# Fitting a minibinder to a DUF739 family protein

How do you cover a surface where greasy side chains sit beside hydroxyls, charges and exposed backbone? Burying hydrocarbon usually favors binding, but a buried polar group needs a replacement for the water it loses. That was the problem posed by this site on a DUF739 family protein from Peptoniphilaceae.

Here was the target: MEVSYNKLKGLMAEKGFTIRSLSKNTGIPVSTLSNKLNGLTEFKTSEILKISYILGISDVTEYFFTVKVRDIERIAK

And here was the starting design, a 72-residue minibinder: SLSPEEIKQRRIKFVTSAFMNFIKANGLNKKEALKMVEDANKESIEGMSPLDKEIFNQAANIAKEMVEELMQ

Here is the predicted structure of the unmutated complex.
Amino acid sequence: MEVSYNKLKGLMAEKGFTIRSLSKNTGIPVSTLSNKLNGLTEFKTSEILKISYILGISDVTEYFFTVKVRDIERIAK
Amino acid sequence: SLSPEEIKQRRIKFVTSAFMNFIKANGLNKKEALKMVEDANKESIEGMSPLDKEIFNQAANIAKEMVEELMQ
Repeated sequence: MEVSYNKLKGLMAEKGFTIRSLSKNTGIPVSTLSNKLNGLTEFKTSEILKISYILGISDVTEYFFTVKVRDIERIAK
Repeated sequence: SLSPEEIKQRRIKFVTSAFMNFIKANGLNKKEALKMVEDANKESIEGMSPLDKEIFNQAANIAKEMVEELMQ
């Protein structure tokens, strides 16, 4: 999955967060964040809320649900 | 500059919006939304500072009230 979470990664870079610093601020382990940012496992709701709180995300669809929501809208013709 | 209370209220509104946006993004019905807010808030606040717990708890209560008032 080559394009998974690219907008979220871009926001992290814009805000000066690395995976390590995001891990420290959210309490989510580095390996967990790395796996999920690479699309290997899904984010839990609590992880989405914690990351959103730290990064200032209010539109969670834009950053976490681009594949699920947008693909459903295209397919549901 | 913003007072500590004003900063706290802005953060409460922010977290409330994140809950409501999550509900919309996943197409949750009323029952699912109420359960999600309660369960996700409980898991999120583990290990948080007392202030952050208060912010999340207040946001979760507001989100549940909005779900009760606005959803079928």

Every structure and outcome you will meet came from computer predictions judged at the interface, with nothing measured. Each round made one swap in the best design so far, which I'll call the reference.

## The charged contact on helix 2

We began with Glu43→Ala in the binder's second helix, where the glutamate formed a salt bridge with target Lys44 and rested against Ser46. With this swap, the modelled complex seemed just as tightly bound, and the reference stayed. Alanine lost the bridge and only grazed target Ser46 and Lys50. Perhaps the charge pair had earned little more than it cost in lost hydration.

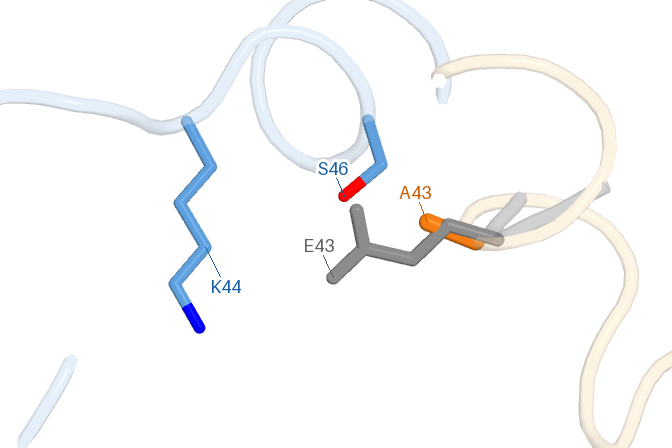
Glu43→Ala, with the old side chain in gray, the new one in orange, and target Lys44 and Ser46 in blue. Dashes in these pictures mark polar contacts in a single prediction; the discussion ignores those that don't recur across predictions.

## The binding face of helix 1

Next came Phe22→Leu, replacing a binder ring that lay against target Thr45, Ile48 and Phe65. The complex was predicted to form far more readily, and this variant became the reference. Leucine kept those neighbors and also reached target Leu49 and Val60. Elsewhere, binder Phe14 picked up target Ser52, and binder Met48 met target Lys50. The branched side chain probably fitted this hydrophobic patch better than a flat ring, letting the surfaces settle together.

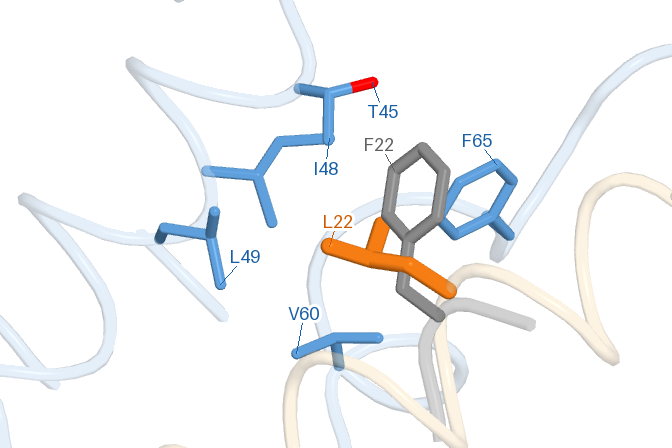
Phe22→Leu among target Thr45, Ile48, Leu49, Val60 and Phe65.

A turn along the helix, Asn26→Tyr changed a residue that touched target Phe65. From the prediction, one would expect this variant to bind more tightly than the reference, and it was carried forward. Tyrosine stayed against Phe65 while also contacting target Thr45 and hydrogen bonding to it. A ring tipped with a hydroxyl plausibly suited a spot that offered both aromatic and polar partners.

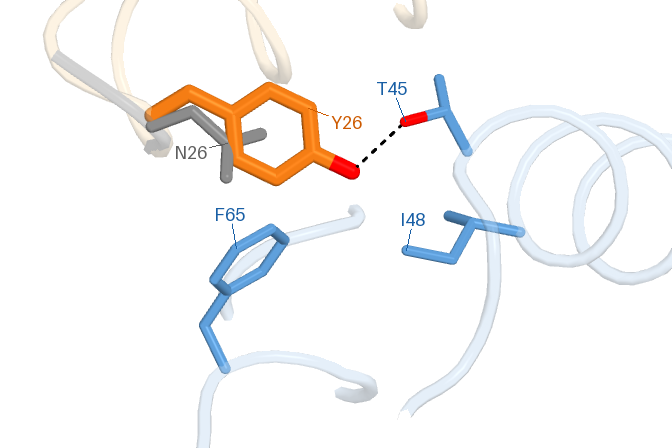
Asn26→Tyr beside target Thr45, Ile48 and Phe65.

With Leu22 and Tyr26 in place, the next round tried Phe14→Trp. The phenylalanine lay across target Ser52 and the loop residues Gly56, Ile57 and Ser58. The computed association seemed to hold, and the swap was not kept. Tryptophan retained only Gly56, and binder Glu43 lost a hydrogen bond it had by then made to target Ser46. The contacts don't explain why these losses cost so little.

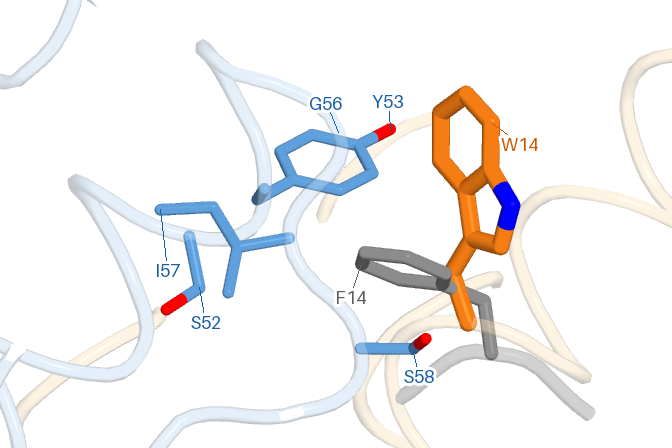
Phe14→Trp with target Ser52, Tyr53, Gly56, Ile57 and Ser58.

Then came Leu22→Asn. In the current reference, the leucine nestled among target Ile48, Leu49, Val60 and Phe65. When assessed, this binder fell far short of the reference in predicted binding, so leucine stayed. Asparagine touched only target Thr45, and binder Tyr26 stopped packing against that threonine. Notice that leucine and asparagine are similar in size. The likely trouble was therefore a polar amide facing hydrocarbon, and being smaller than phenylalanine was evidently not enough.

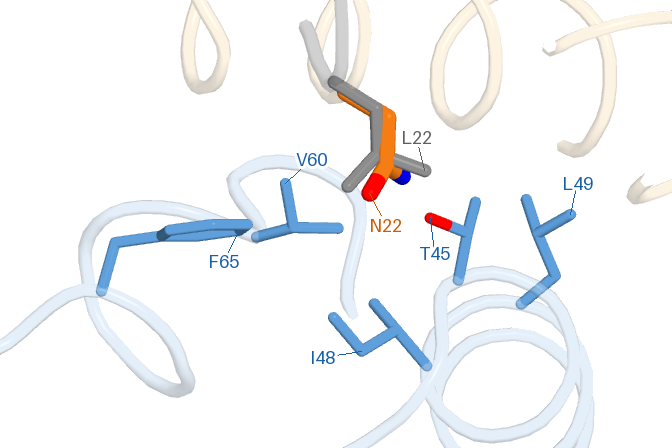
Leu22→Asn among target Thr45, Ile48, Leu49, Val60 and Phe65.

## From helix 2 through the loop to helix 3

Glu46→Ile altered a binder loop residue that had no lasting contact with the target. The modelled complex seemed as tightly bound as before, leaving the reference unchanged. Isoleucine found no regular partner either, so its hydrophobic surface presumably had nothing on the target to cover.

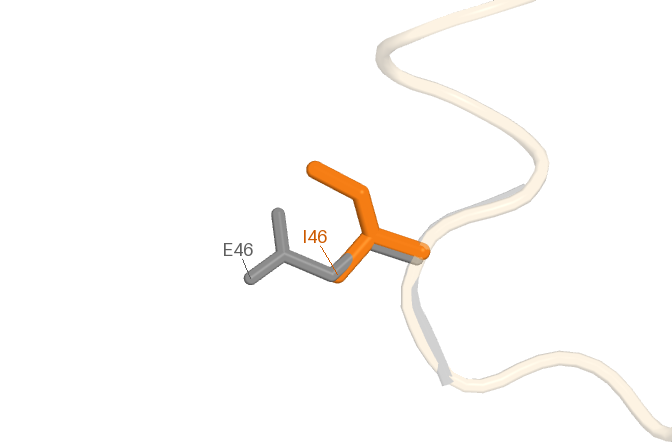
Glu46→Ile, with no target residue near enough to be drawn.

On helix 2, Ala40→Lys replaced a methyl group that sat against target Thr45. The complex was predicted to form less readily, and alanine was retained. Lysine still touched Thr45, but binder Met36 no longer did, and binder Phe14 let go of target Ile57 and Ser58. Meanwhile binder Ser17, Ile55 and Phe56 gained contacts with target Ser58, Tyr53 and Leu49, respectively. My reading is that accommodating a long, charged side chain shifted the binder into a poorer fit.

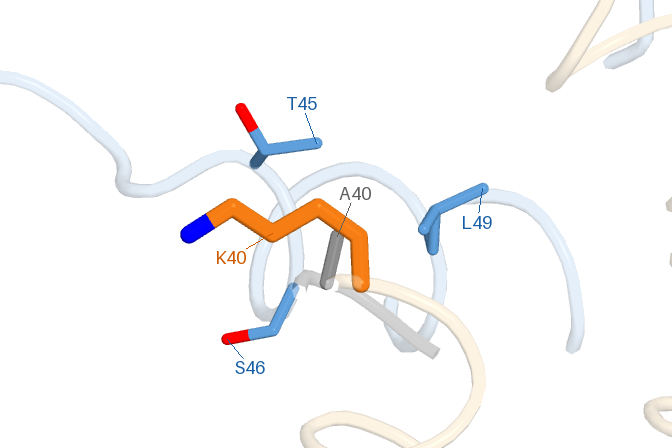
Ala40→Lys near target Thr45, Ser46 and Leu49.

On helix 3, Asn61→Asp changed a binder residue with no consistent target partner. One would expect this variant, as modelled, to bind just as tightly as the reference, which stood. Aspartate also stayed clear of the target, probably too far away for its charge to matter.

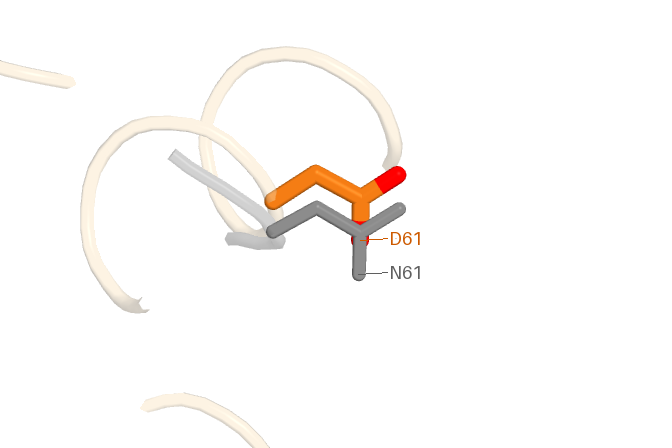
Asn61→Asp, with no target residue within drawing distance.

## Opposite the target's loop

Back on helix 1, Asn21→Gln lengthened a side chain that hydrogen bonded to the backbone of target Ser58. The computed association seemed to improve, and Gln21 joined Leu22 and Tyr26 in the reference. Glutamine kept that bond, added another to the backbone of target Val60, and leaned against the valine too. The extra methylene apparently gave the same amide the reach to engage more of the target's backbone.

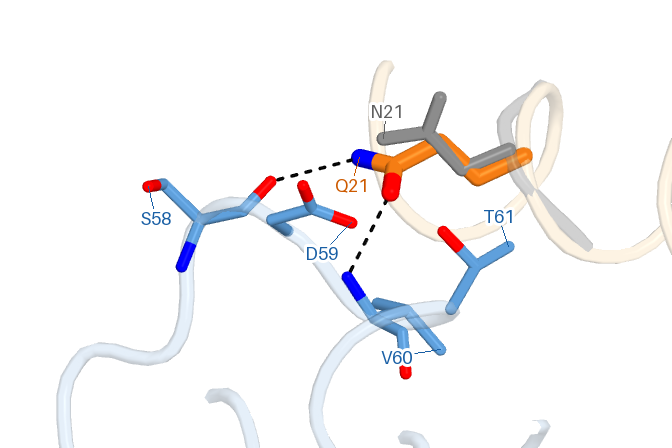
Asn21→Gln alongside target Ser58, Asp59, Val60 and Thr61.

## Around the target's helices

Ser44→Thr, on binder helix 2, replaced a serine that only brushed target Ser46, Leu49 and Lys50. On assessment, its predicted binding matched the reference, so serine remained. Threonine made fuller contact with those residues, but binder Met36 lost target Thr45, binder Met48 lost target Lys50, and binder Glu43 lost its hydrogen bond to target Ser46. The gains and losses may have cancelled.

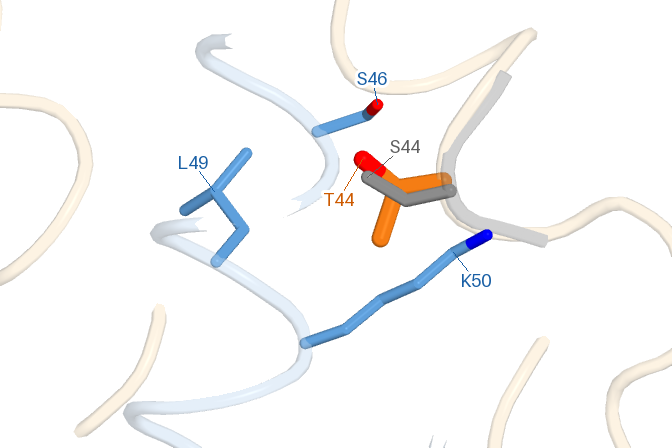
Ser44→Thr facing target Ser46, Leu49 and Lys50.

Phe19→Val, on helix 1, removed a ring that rested on target Leu49. The modelled complex seemed no more or less tightly bound, and the reference was unchanged. Valine still reached Leu49, which suggested that a smaller hydrophobic group could do the same job.

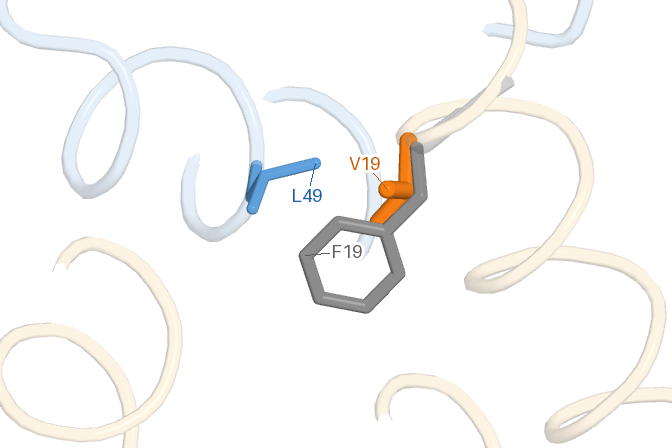
Phe19→Val next to target Leu49.

Farther along that helix, Ala25→Glu put a charge where alanine touched target Phe65. The complex was predicted to form about as readily, and the swap was set aside. Glutamate kept the Phe65 contact, lay against target Thr61 and hydrogen bonded to it. The cost of partly dehydrating a carboxylate may have used up what that bond offered.

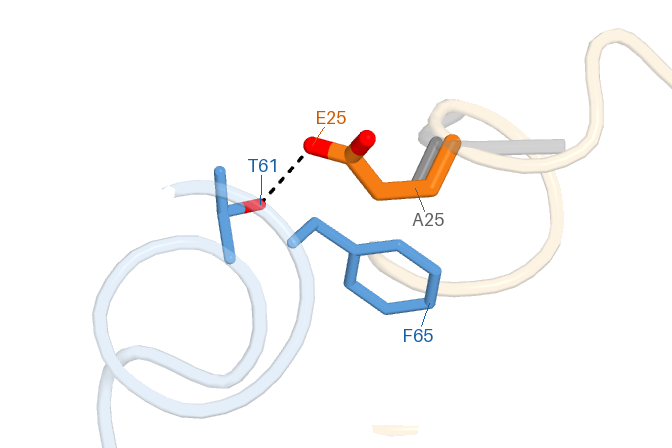
Ala25→Glu beside target Thr61 and Phe65.

On helix 3, Asp52→Asn neutralized a residue that both touched target Tyr53 and hydrogen bonded to it. One would expect the variant to bind as tightly as the reference, so aspartate stayed. Asparagine preserved both interactions, implying that the tyrosine's partner did not need to be charged.

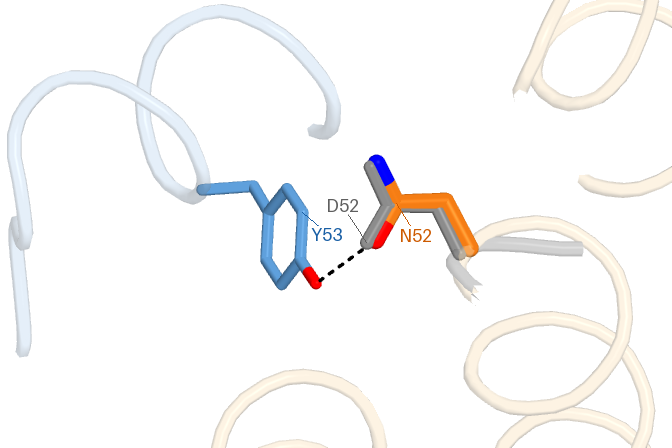
Asp52→Asn against target Tyr53.

## The polar end of helix 2

Ser44→Ala took the hydroxyl off the binder serine that skimmed target Ser46, Leu49 and Lys50. The computed association seemed to hold steady, and the reference stood. Alanine settled against Ser46 and Lys50. With serine, threonine and alanine faring alike, the hydroxyl appeared dispensable.

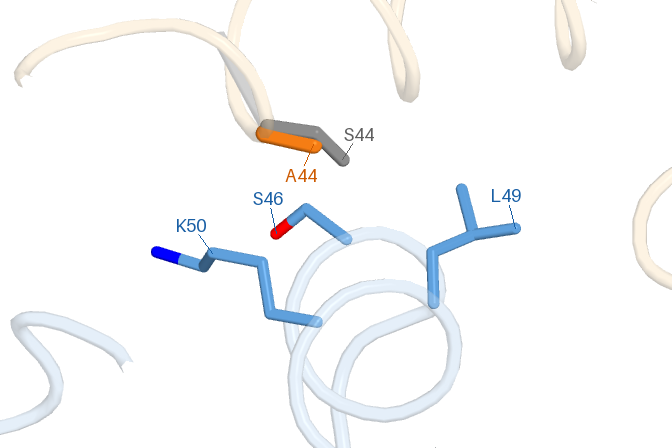
Ser44→Ala facing target Ser46, Leu49 and Lys50.

Next door, Glu43→Lys reversed a charge. In this reference, the glutamate formed its salt bridge with target Lys44 and both touched and hydrogen bonded to target Ser46. When assessed, the binder performed like the reference in predicted binding and was not adopted. Lysine lost the bridge and the bond, making only glancing contact with target Ser46 and Lys50. Its flexible chain may have kept the charge in water, away from the target's lysines.

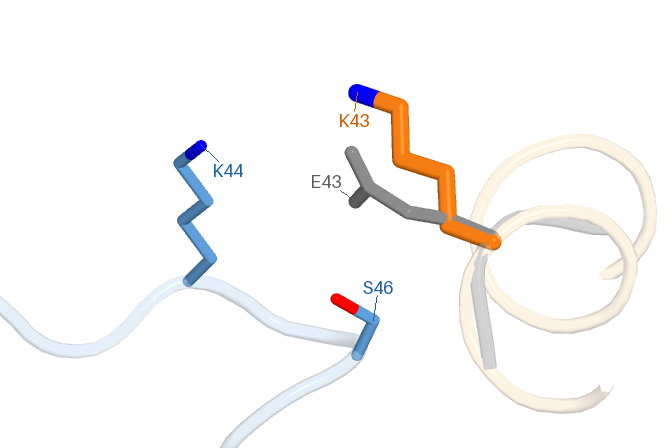
Glu43→Lys near target Lys44 and Ser46.

Glu43→Asn exchanged the same glutamate, with its links to target Lys44 and Ser46, for a short amide. The modelled complex seemed just as tightly bound, and glutamate remained. Asparagine scarcely reached target Ser46 and Lys50, while binder Ser44 came to rest against Lys50. Together with alanine and lysine, this suggested that the salt bridge contributed little overall.

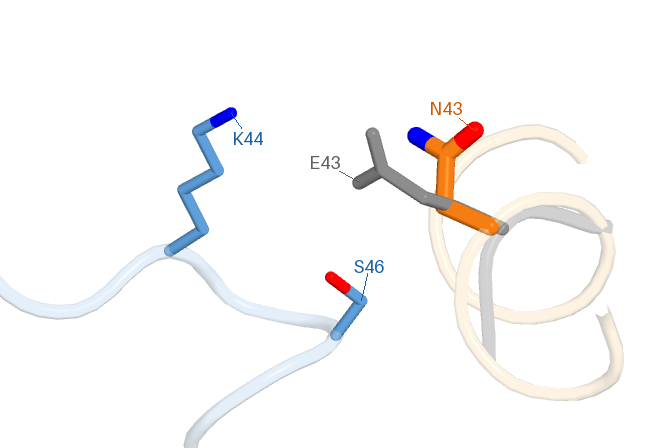
Glu43→Asn near target Lys44 and Ser46.

## The interface as a whole

The best design in the series carried Phe22→Leu, Asn26→Tyr and Asn21→Gln. Its predicted binding was far better than that of the start, and its interface was modelled with confidence.

Its sequence was: SLSPEEIKQRRIKFVTSAFMQLIKAYGLNKKEALKMVEDANKESIEGMSPLDKEIFNQAANIAKEMVEELMQ

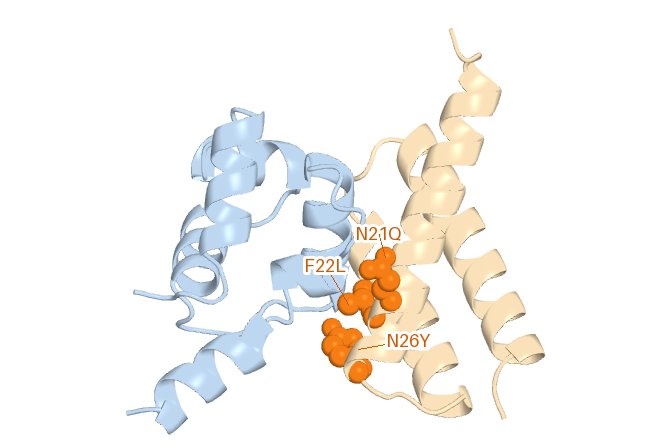
The final complex, with the target in pale blue, the binder in pale orange, and the changed side chains Gln21, Leu22 and Tyr26 as orange spheres.

So what did this target want? The predictions favored a close match along binder helix 1: leucine at 22 for the patch formed by target Ile48, Leu49, Val60 and Phe65; tyrosine at 26 to span target Thr45 and Phe65; and an amide at 21 long enough to reach the backbone of target Ser58 and Val60. Around them, an aromatic at binder position 14 covered the target's loop, a hydrophobic residue at 19 met target Leu49, and a hydrogen bonding partner at 52 served target Tyr53, each tolerating the alternative tried.

The predictions were indifferent to the swaps at binder positions 25, 43, 44, 46 and 61. They argued against a long, charged residue in place of Ala40 and, most strongly, against a polar amide in place of Leu22.